Substitutions in a minibinder against the ribonuclease P protein component

The surface that the binder covers is a strip of exposed β-strand flanked by helices and loops. Its middle is largely hydrophobic, and its borders are rich in lysine and arginine. It belongs to the protein component of ribonuclease P from Alphaproteobacteria, and the binder, a 70-residue helical protein, meets it with its second and third helices. All structures here are computed, and every verdict on binding comes from a prediction of the interface, not from an experiment.

Target sequence: MIISGSDLPIIGKLRNHTEFVNVSKYGNKAIADGIILRVAKRQTYEQNVPKNEKIRLGHIVTKKIGKAVIRNKIKRKLRVAGRIILANYAKPGYDYVLISRKKIVDYPLDKINSELLILLKNTNTLKKQKIIH

Starting binder sequence: HMTLRELFEAGKRNIYDSKAANMYIDALIDRLDTAKTQDEEILALYYLWRLQNMLEEAAEEAGESGGESQ

Structure prediction before any mutation:
Amino acid sequence: MIISGSDLPIIGKLRNHTEFVNVSKYGNKAIADGIILRVAKRQTYEQNVPKNEKIRLGHIVTKKIGKAVIRNKIKRKLRVAGRIILANYAKPGYDYVLISRKKIVDYPLDKINSELLILLKNTNTLKKQKIIH
Amino acid sequence: HMTLRELFEAGKRNIYDSKAANMYIDALIDRLDTAKTQDEEILALYYLWRLQNMLEEAAEEAGESGGESQ
Repeated sequence: MIISGSDLPIIGKLRNHTEFVNVSKYGNKAIADGIILRVAKRQTYEQNVPKNEKIRLGHIVTKKIGKAVIRNKIKRKLRVAGRIILANYAKPGYDYVLISRKKIVDYPLDKINSELLILLKNTNTLKKQKIIH
Repeated sequence: HMTLRELFEAGKRNIYDSKAANMYIDALIDRLDTAKTQDEEILALYYLWRLQNMLEEAAEEAGESGGESQ
């Protein structure tokens, strides 16, 4: 009954150009102040994907956000927050790409989390049974 | 004038020189900002995604090997 880490899907990685293009070109898009989300249903080349890896996540920083150290810190923070939010709240069977915007530099973690939830809602990839307001 | 692929390959060749690799990432960002077609935009995004991940991995490797208490 309790939703534990062992019951959550393992978050995989996008692996090649074709997977990336599927999300970036053909995917649905939502925009928040600090984050852009692109999502697409996973394509037929899913063979040999682990059973628990039903969600895949990529992250890109597309702006010159300070020095490289700051950019890497943002990338790491959003990767951690994205994996937690997607594991708990995202529909399985989709690929997700997060794109950082300039304003994310000033975001505390709770603002990252709230924007991620809004983006899942706006792309119609938010799971019903785990919605907590 | 370098193509998007040439920028990526140069960044890849310099992946263990963080300053150099980030110069190529910045160049790819400039190309993304000036992209004139969706195909160019997507390709710039793809190479940015690839190079940023490689740089992050390379930095982790250097941190592990640089444990001479520095």

At the outset, the binder's third helix lays L45, Y46 and W49 around target F20, while its second helix runs along the target loop from T62 to K64. Each step alters the template, meaning the leading design at that point, and is compared with it. Substitutions always refer to the binder.

Due to the first substitution, W49M in the third helix, the predicted interaction is reinforced. The tryptophan lay against target L14, F20 and I60. Methionine gives up L14, keeps F20 and I60, and reaches G58, while binder I42, L43 and Y46 gain contacts with target F20, H17 and N16, respectively. A slimmer, flexible side chain may let the helix settle more closely. W49M enters the template.

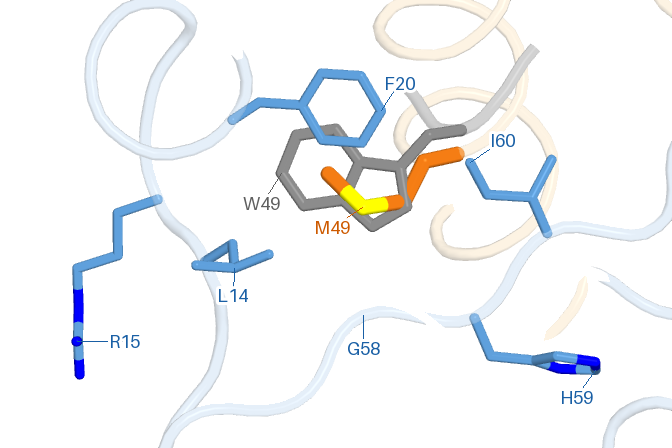
W49M near target L14, F20, G58 and I60, with the old side chain in gray, the new one in orange and target residues in blue. In every panel, a dashed line is a polar contact in that particular model; the text follows the consensus of the predictions, so the two can differ.

Next comes Q52I, on the same helix, which is predicted to hurt binding severely. The glutamine donates a hydrogen bond to the backbone of target V61 and rests against V61 and K75. Isoleucine cannot make that bond, which may be why the variant has no reliable placement on the target. The template keeps Q52.

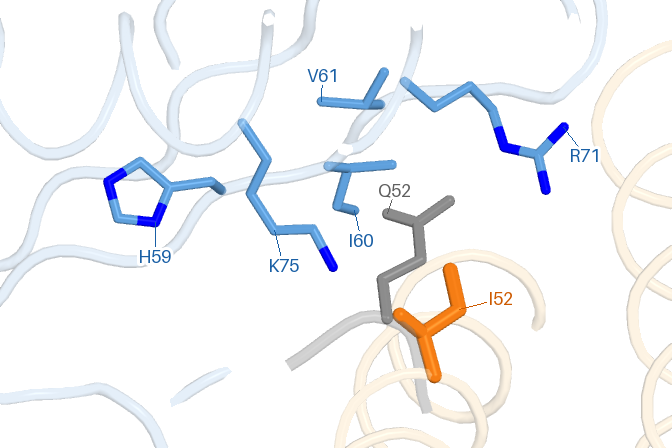
Q52I near target V61 and K75.

Given I25L, M49Y and E60I together, the expected binding is essentially unaltered. In the second helix, L25 makes fuller contact with target R71 than the isoleucine did. Y49 retains the methionine's partners and adds target L14, including a hydrogen bond to its backbone. However, I60 of the binder forfeits the glutamate's salt bridge to target R79, and binder D26 loses its bridge to target R71. Gains and losses may cancel, and none of the substitutions is retained.

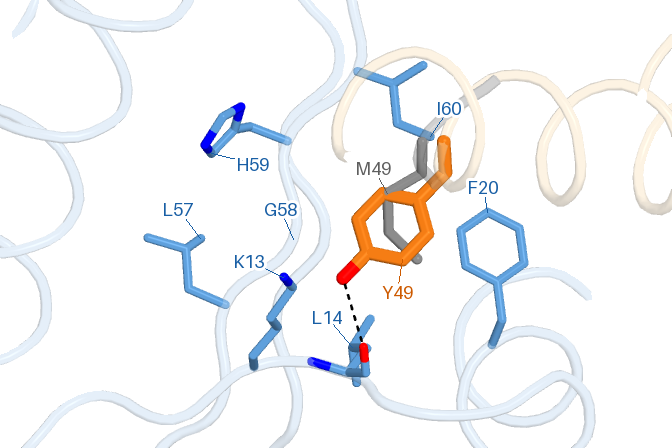
M49Y near target L14, F20, G58 and I60.

There is reason to expect that L45F makes binding much weaker. The leucine, in the third helix, sits against target F20 and I60, and with phenylalanine no trustworthy complex emerges. The ring is also hydrophobic, but probably too large or rigid for this space. L45 stays.

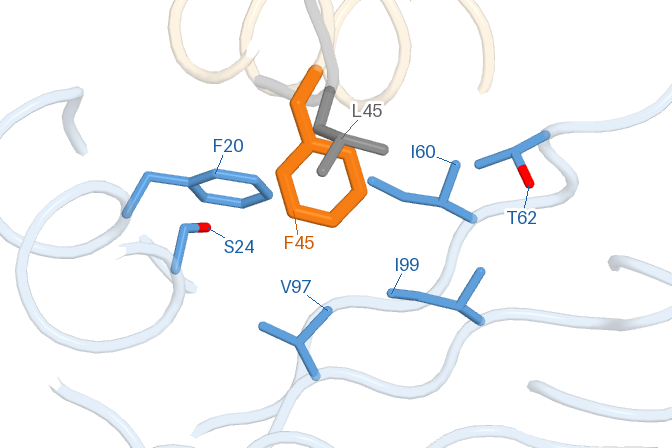
L45F near target F20 and I60.

In this binder, D39W reduces predicted binding. The aspartate, early in the third helix, forms a salt bridge with target K25, whereas tryptophan finds no lasting partner. Binder Y46 and M49 pick up contacts with target R15 and L14, and L43 leaves target H17. Losing the charge pair is the likeliest cause of the decline, and the template keeps D39.

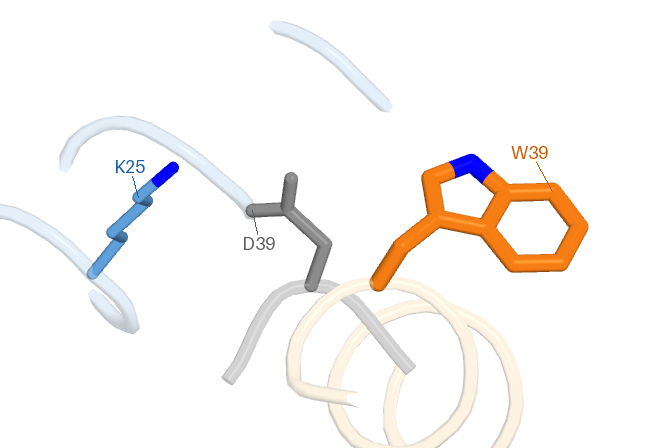
D39W near target K25.

In the Q52L variant, the binder's modelled hold on the target is far weaker, and its position becomes uncertain. Leucine branches farther from the backbone than isoleucine but is equally unable to bond to target V61. This points to the missing amide more than to one awkward shape. The template is unchanged.

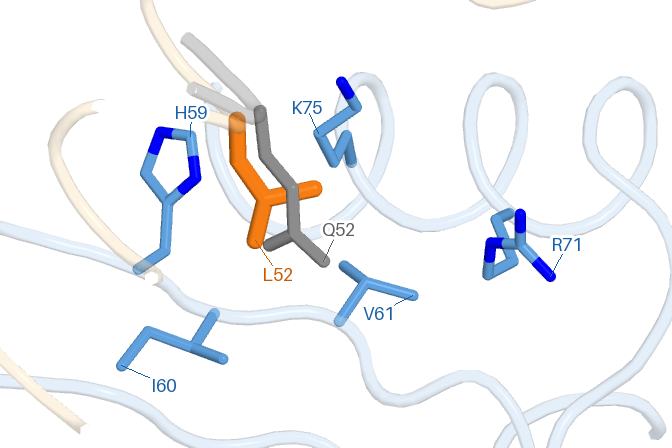
Q52L near target V61 and K75.

Due to N53D, the computed interaction is strengthened. This third-helix asparagine was hydrogen-bonded to target K75, and aspartate turns the contact into a salt bridge with almost no change in size. Binder Y46 also gains a hydrogen bond to the backbone of target R15. Added negative charge plausibly suits so basic a surface, and N53D joins W49M in the template.

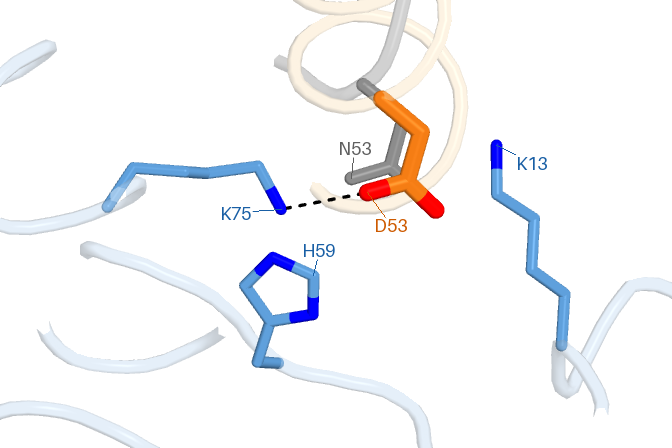
N53D near target K13, H59 and K75.

Consider Q52V, which is expected to hurt binding greatly. Valine is too short to fill the glutamine's place against target V61 and K75 and offers no hydrogen bond, and the prediction yields no dependable arrangement. Aliphatic side chains of different sizes and shapes thus fare alike here, and Q52 remains.

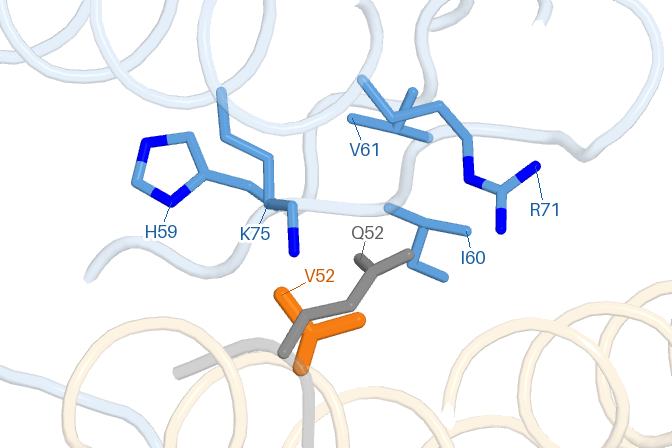
Q52V near target V61 and K75.

Given G67N, the model would expect binding that is about the same. The position lies in a loop near the binder's C-terminus, where neither glycine nor asparagine engages the target consistently. The substitution is not carried forward.

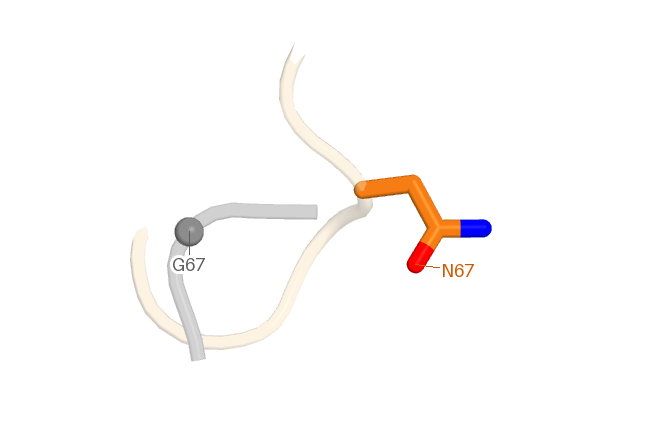
G67N, with the old binder laid onto the new pose and no target residue near enough to draw.

There is reason to expect that D53W makes binding far weaker. It removes the salt bridge to target K75, and the binder can no longer be placed with assurance. Since neutral asparagine was tolerated here, lost charge alone is an unlikely explanation; the large indole probably also crowds a site suited to small polar groups. D53 stays.

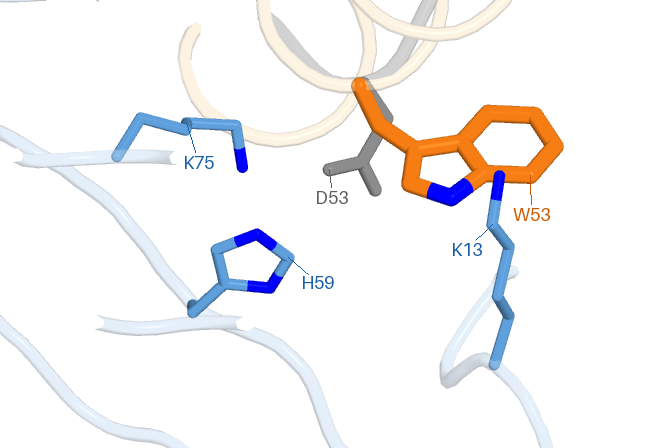
D53W near target K13, H59 and K75, with the variant laid onto the earlier design's pose.

In this binder, M49V sharply reduces predicted binding and leaves the docking in doubt. Methionine extends to target F20, G58 and I60. Valine probably falls short of them, and its β-branching is less favorable in a helix. Being smaller than tryptophan is evidently not enough, and the template keeps M49.

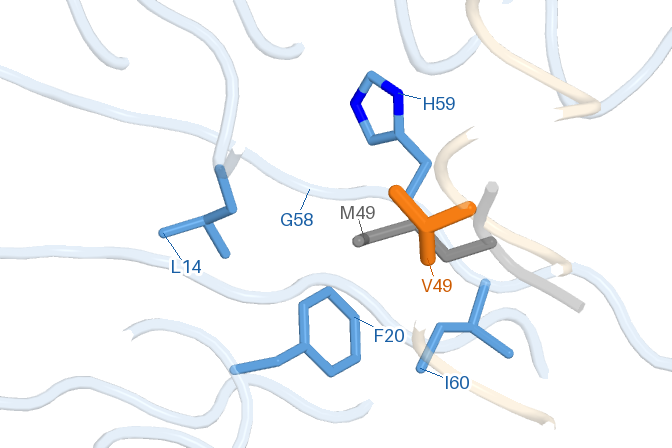
M49V near target F20, G58 and I60.

In the variant combining Q38N, L45A and Y46E, the predicted hold on the target is much weaker, with no credible binding mode. Q38 only grazes target K25, but L45 covers target F20 and I60, and Y46 lies against N16, H17 and F20 while bonding to the backbone of R15 and H17. Shrinking the leucine and charging the tyrosine's position would strip much of the cover from F20, though the individual effects cannot be separated. All are discarded.

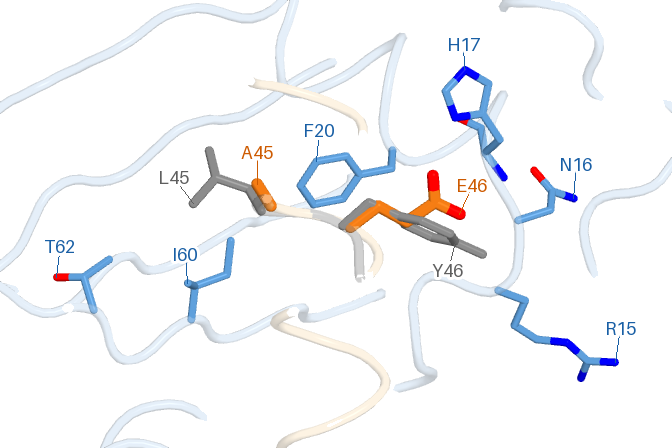
Y46E and L45A near target R15, H17, F20 and I60.

Due to M49Y, now made alone, the modelled interaction is undermined. Tyrosine again adds contact with target L14 and a hydrogen bond to its backbone. Yet binder D53 trades target K75 for K13, I42 leaves target F20, and Y46 loses its bond to target R15. The ring may displace the helix, consistent with methionine also outperforming tryptophan. The earlier, neutral result involved other substitutions and a template with N53, so it is not directly comparable. M49 is retained.

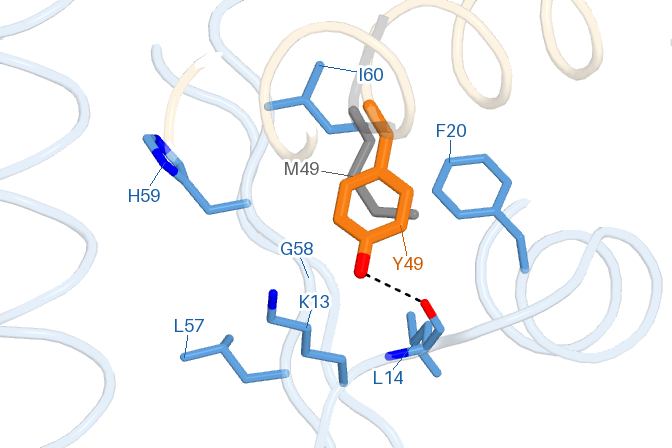
M49Y near target K13, L14, F20 and I60.

Now take M49I, R50E and D53N, which together are predicted to damage binding severely. They replace the methionine over target F20, G58 and I60, reverse a charge that only brushes target R15, and undo the salt bridge to target K75. No convincing complex results. Asparagine was workable at 53, and isoleucine shares valine's β-branching, so M49I is a reasonable suspect, but it is not isolated. The template stands.

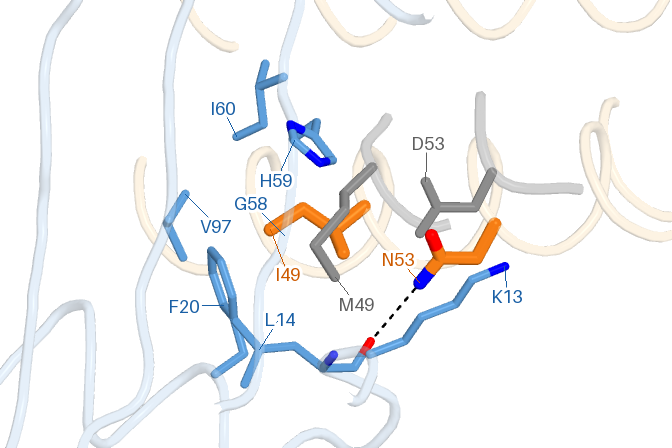
M49I and D53N near target F20, G58, I60 and K13.

Given L43V, L48A and L55M, the model would expect greatly diminished binding, and it cannot settle on a placement. These third-helix leucines make only marginal contact with target H17, I60 and N72, respectively, so their contacts do not explain the outcome. They may help support the binder's own fold. None of the substitutions is kept.

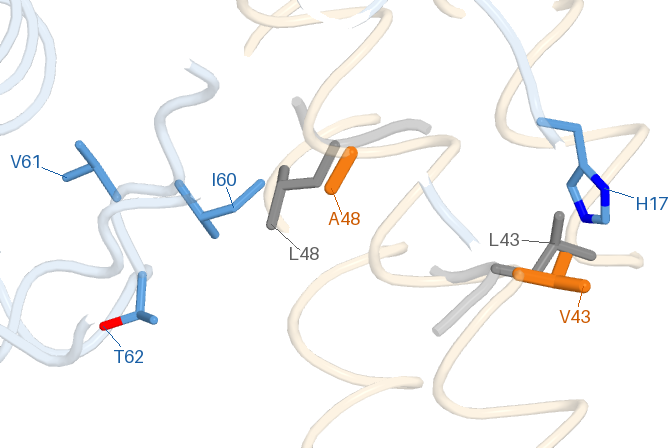
L48A and L43V near target H17 and I60.

There is reason to expect that I29L, L43E and E56L together make binding stronger. In the second helix, L29 keeps target T62, K64 and R71 but releases K63. E43 turns a glancing contact with target H17 into a closer one with a hydrogen bond. L56 gives up a salt bridge to target R79 and instead lies along K75, R76 and R79, presumably against their aliphatic stems. The gain comes despite binder R50 approaching the like-charged target R15. No single substitution can be credited, and all enter the template.

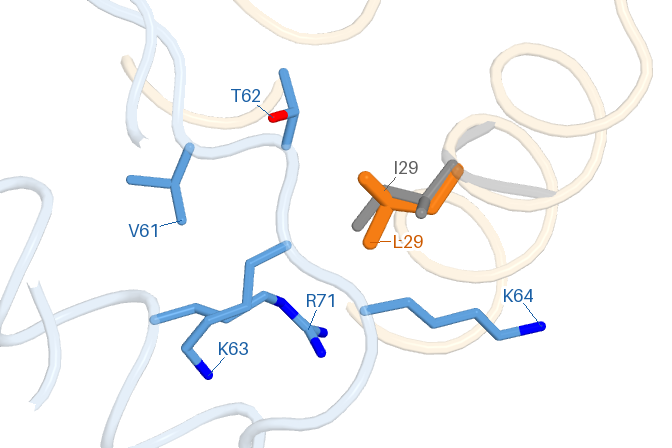
I29L near target T62, K63, K64 and R71.

In this binder, I42K drastically reduces predicted binding, leaving no well-defined complex. The isoleucine, in the third helix, nestles against target F20, V21, S24 and K25. Lysine would bring a positive charge into a partly hydrophobic patch beside K25, a probable mismatch on both grounds. I42 stays.

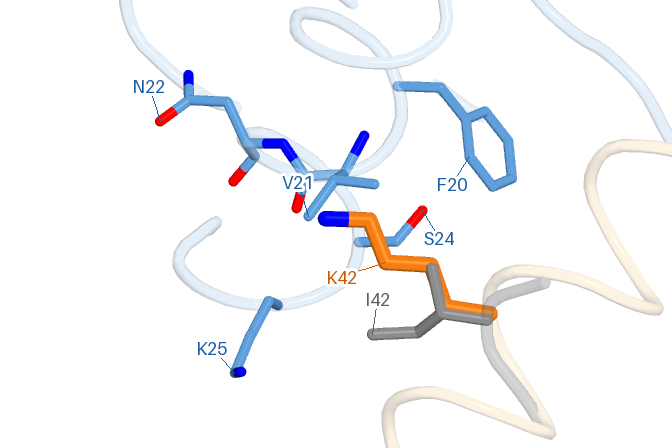
I42K near target F20, V21, S24 and K25, with the variant laid onto the earlier design's pose.

The best design overall therefore carries I29L, L43E, W49M, N53D and E56L. Its interface is confidently modelled, and its predicted binding is far better than that of the starting binder.

Final binder sequence: HMTLRELFEAGKRNIYDSKAANMYIDALLDRLDTAKTQDEEIEALYYLMRLQDMLLEAAEEAGESGGESQ

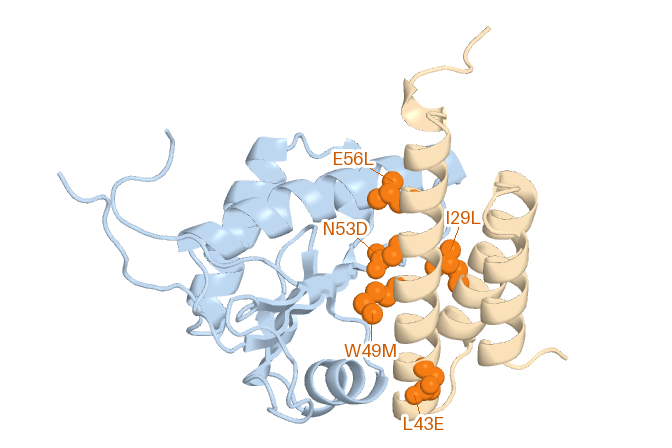
The final complex, with the target in pale blue, the binder in pale orange and side chains that differ from the start as orange spheres.

On this target, the predictions favor a closely fitted hydrophobic center around F20 and I60, supplied by the binder's I42, L45, Y46 and M49. Leucine is preferred to phenylalanine at 45, and flexible methionine to aromatic rings or valine at 49. Beside this center, position 52 is best left as glutamine, which can bond to the backbone of target V61.

Around the rim, they favor acidic side chains facing the target's basic ones, most clearly binder D39 opposite K25 and D53 opposite K75. Binder D26, D30, E57 and E60 likewise pair with target R71, K64, K13 and R79, although their contributions are not tested singly. Leucines at 29 and 56 with glutamate at 43 are favored as a set. The changes to avoid are aliphatic residues at 52, tryptophan at 39 or 53, lysine at 42, and shrinking several of the third helix's hydrophobic side chains at once.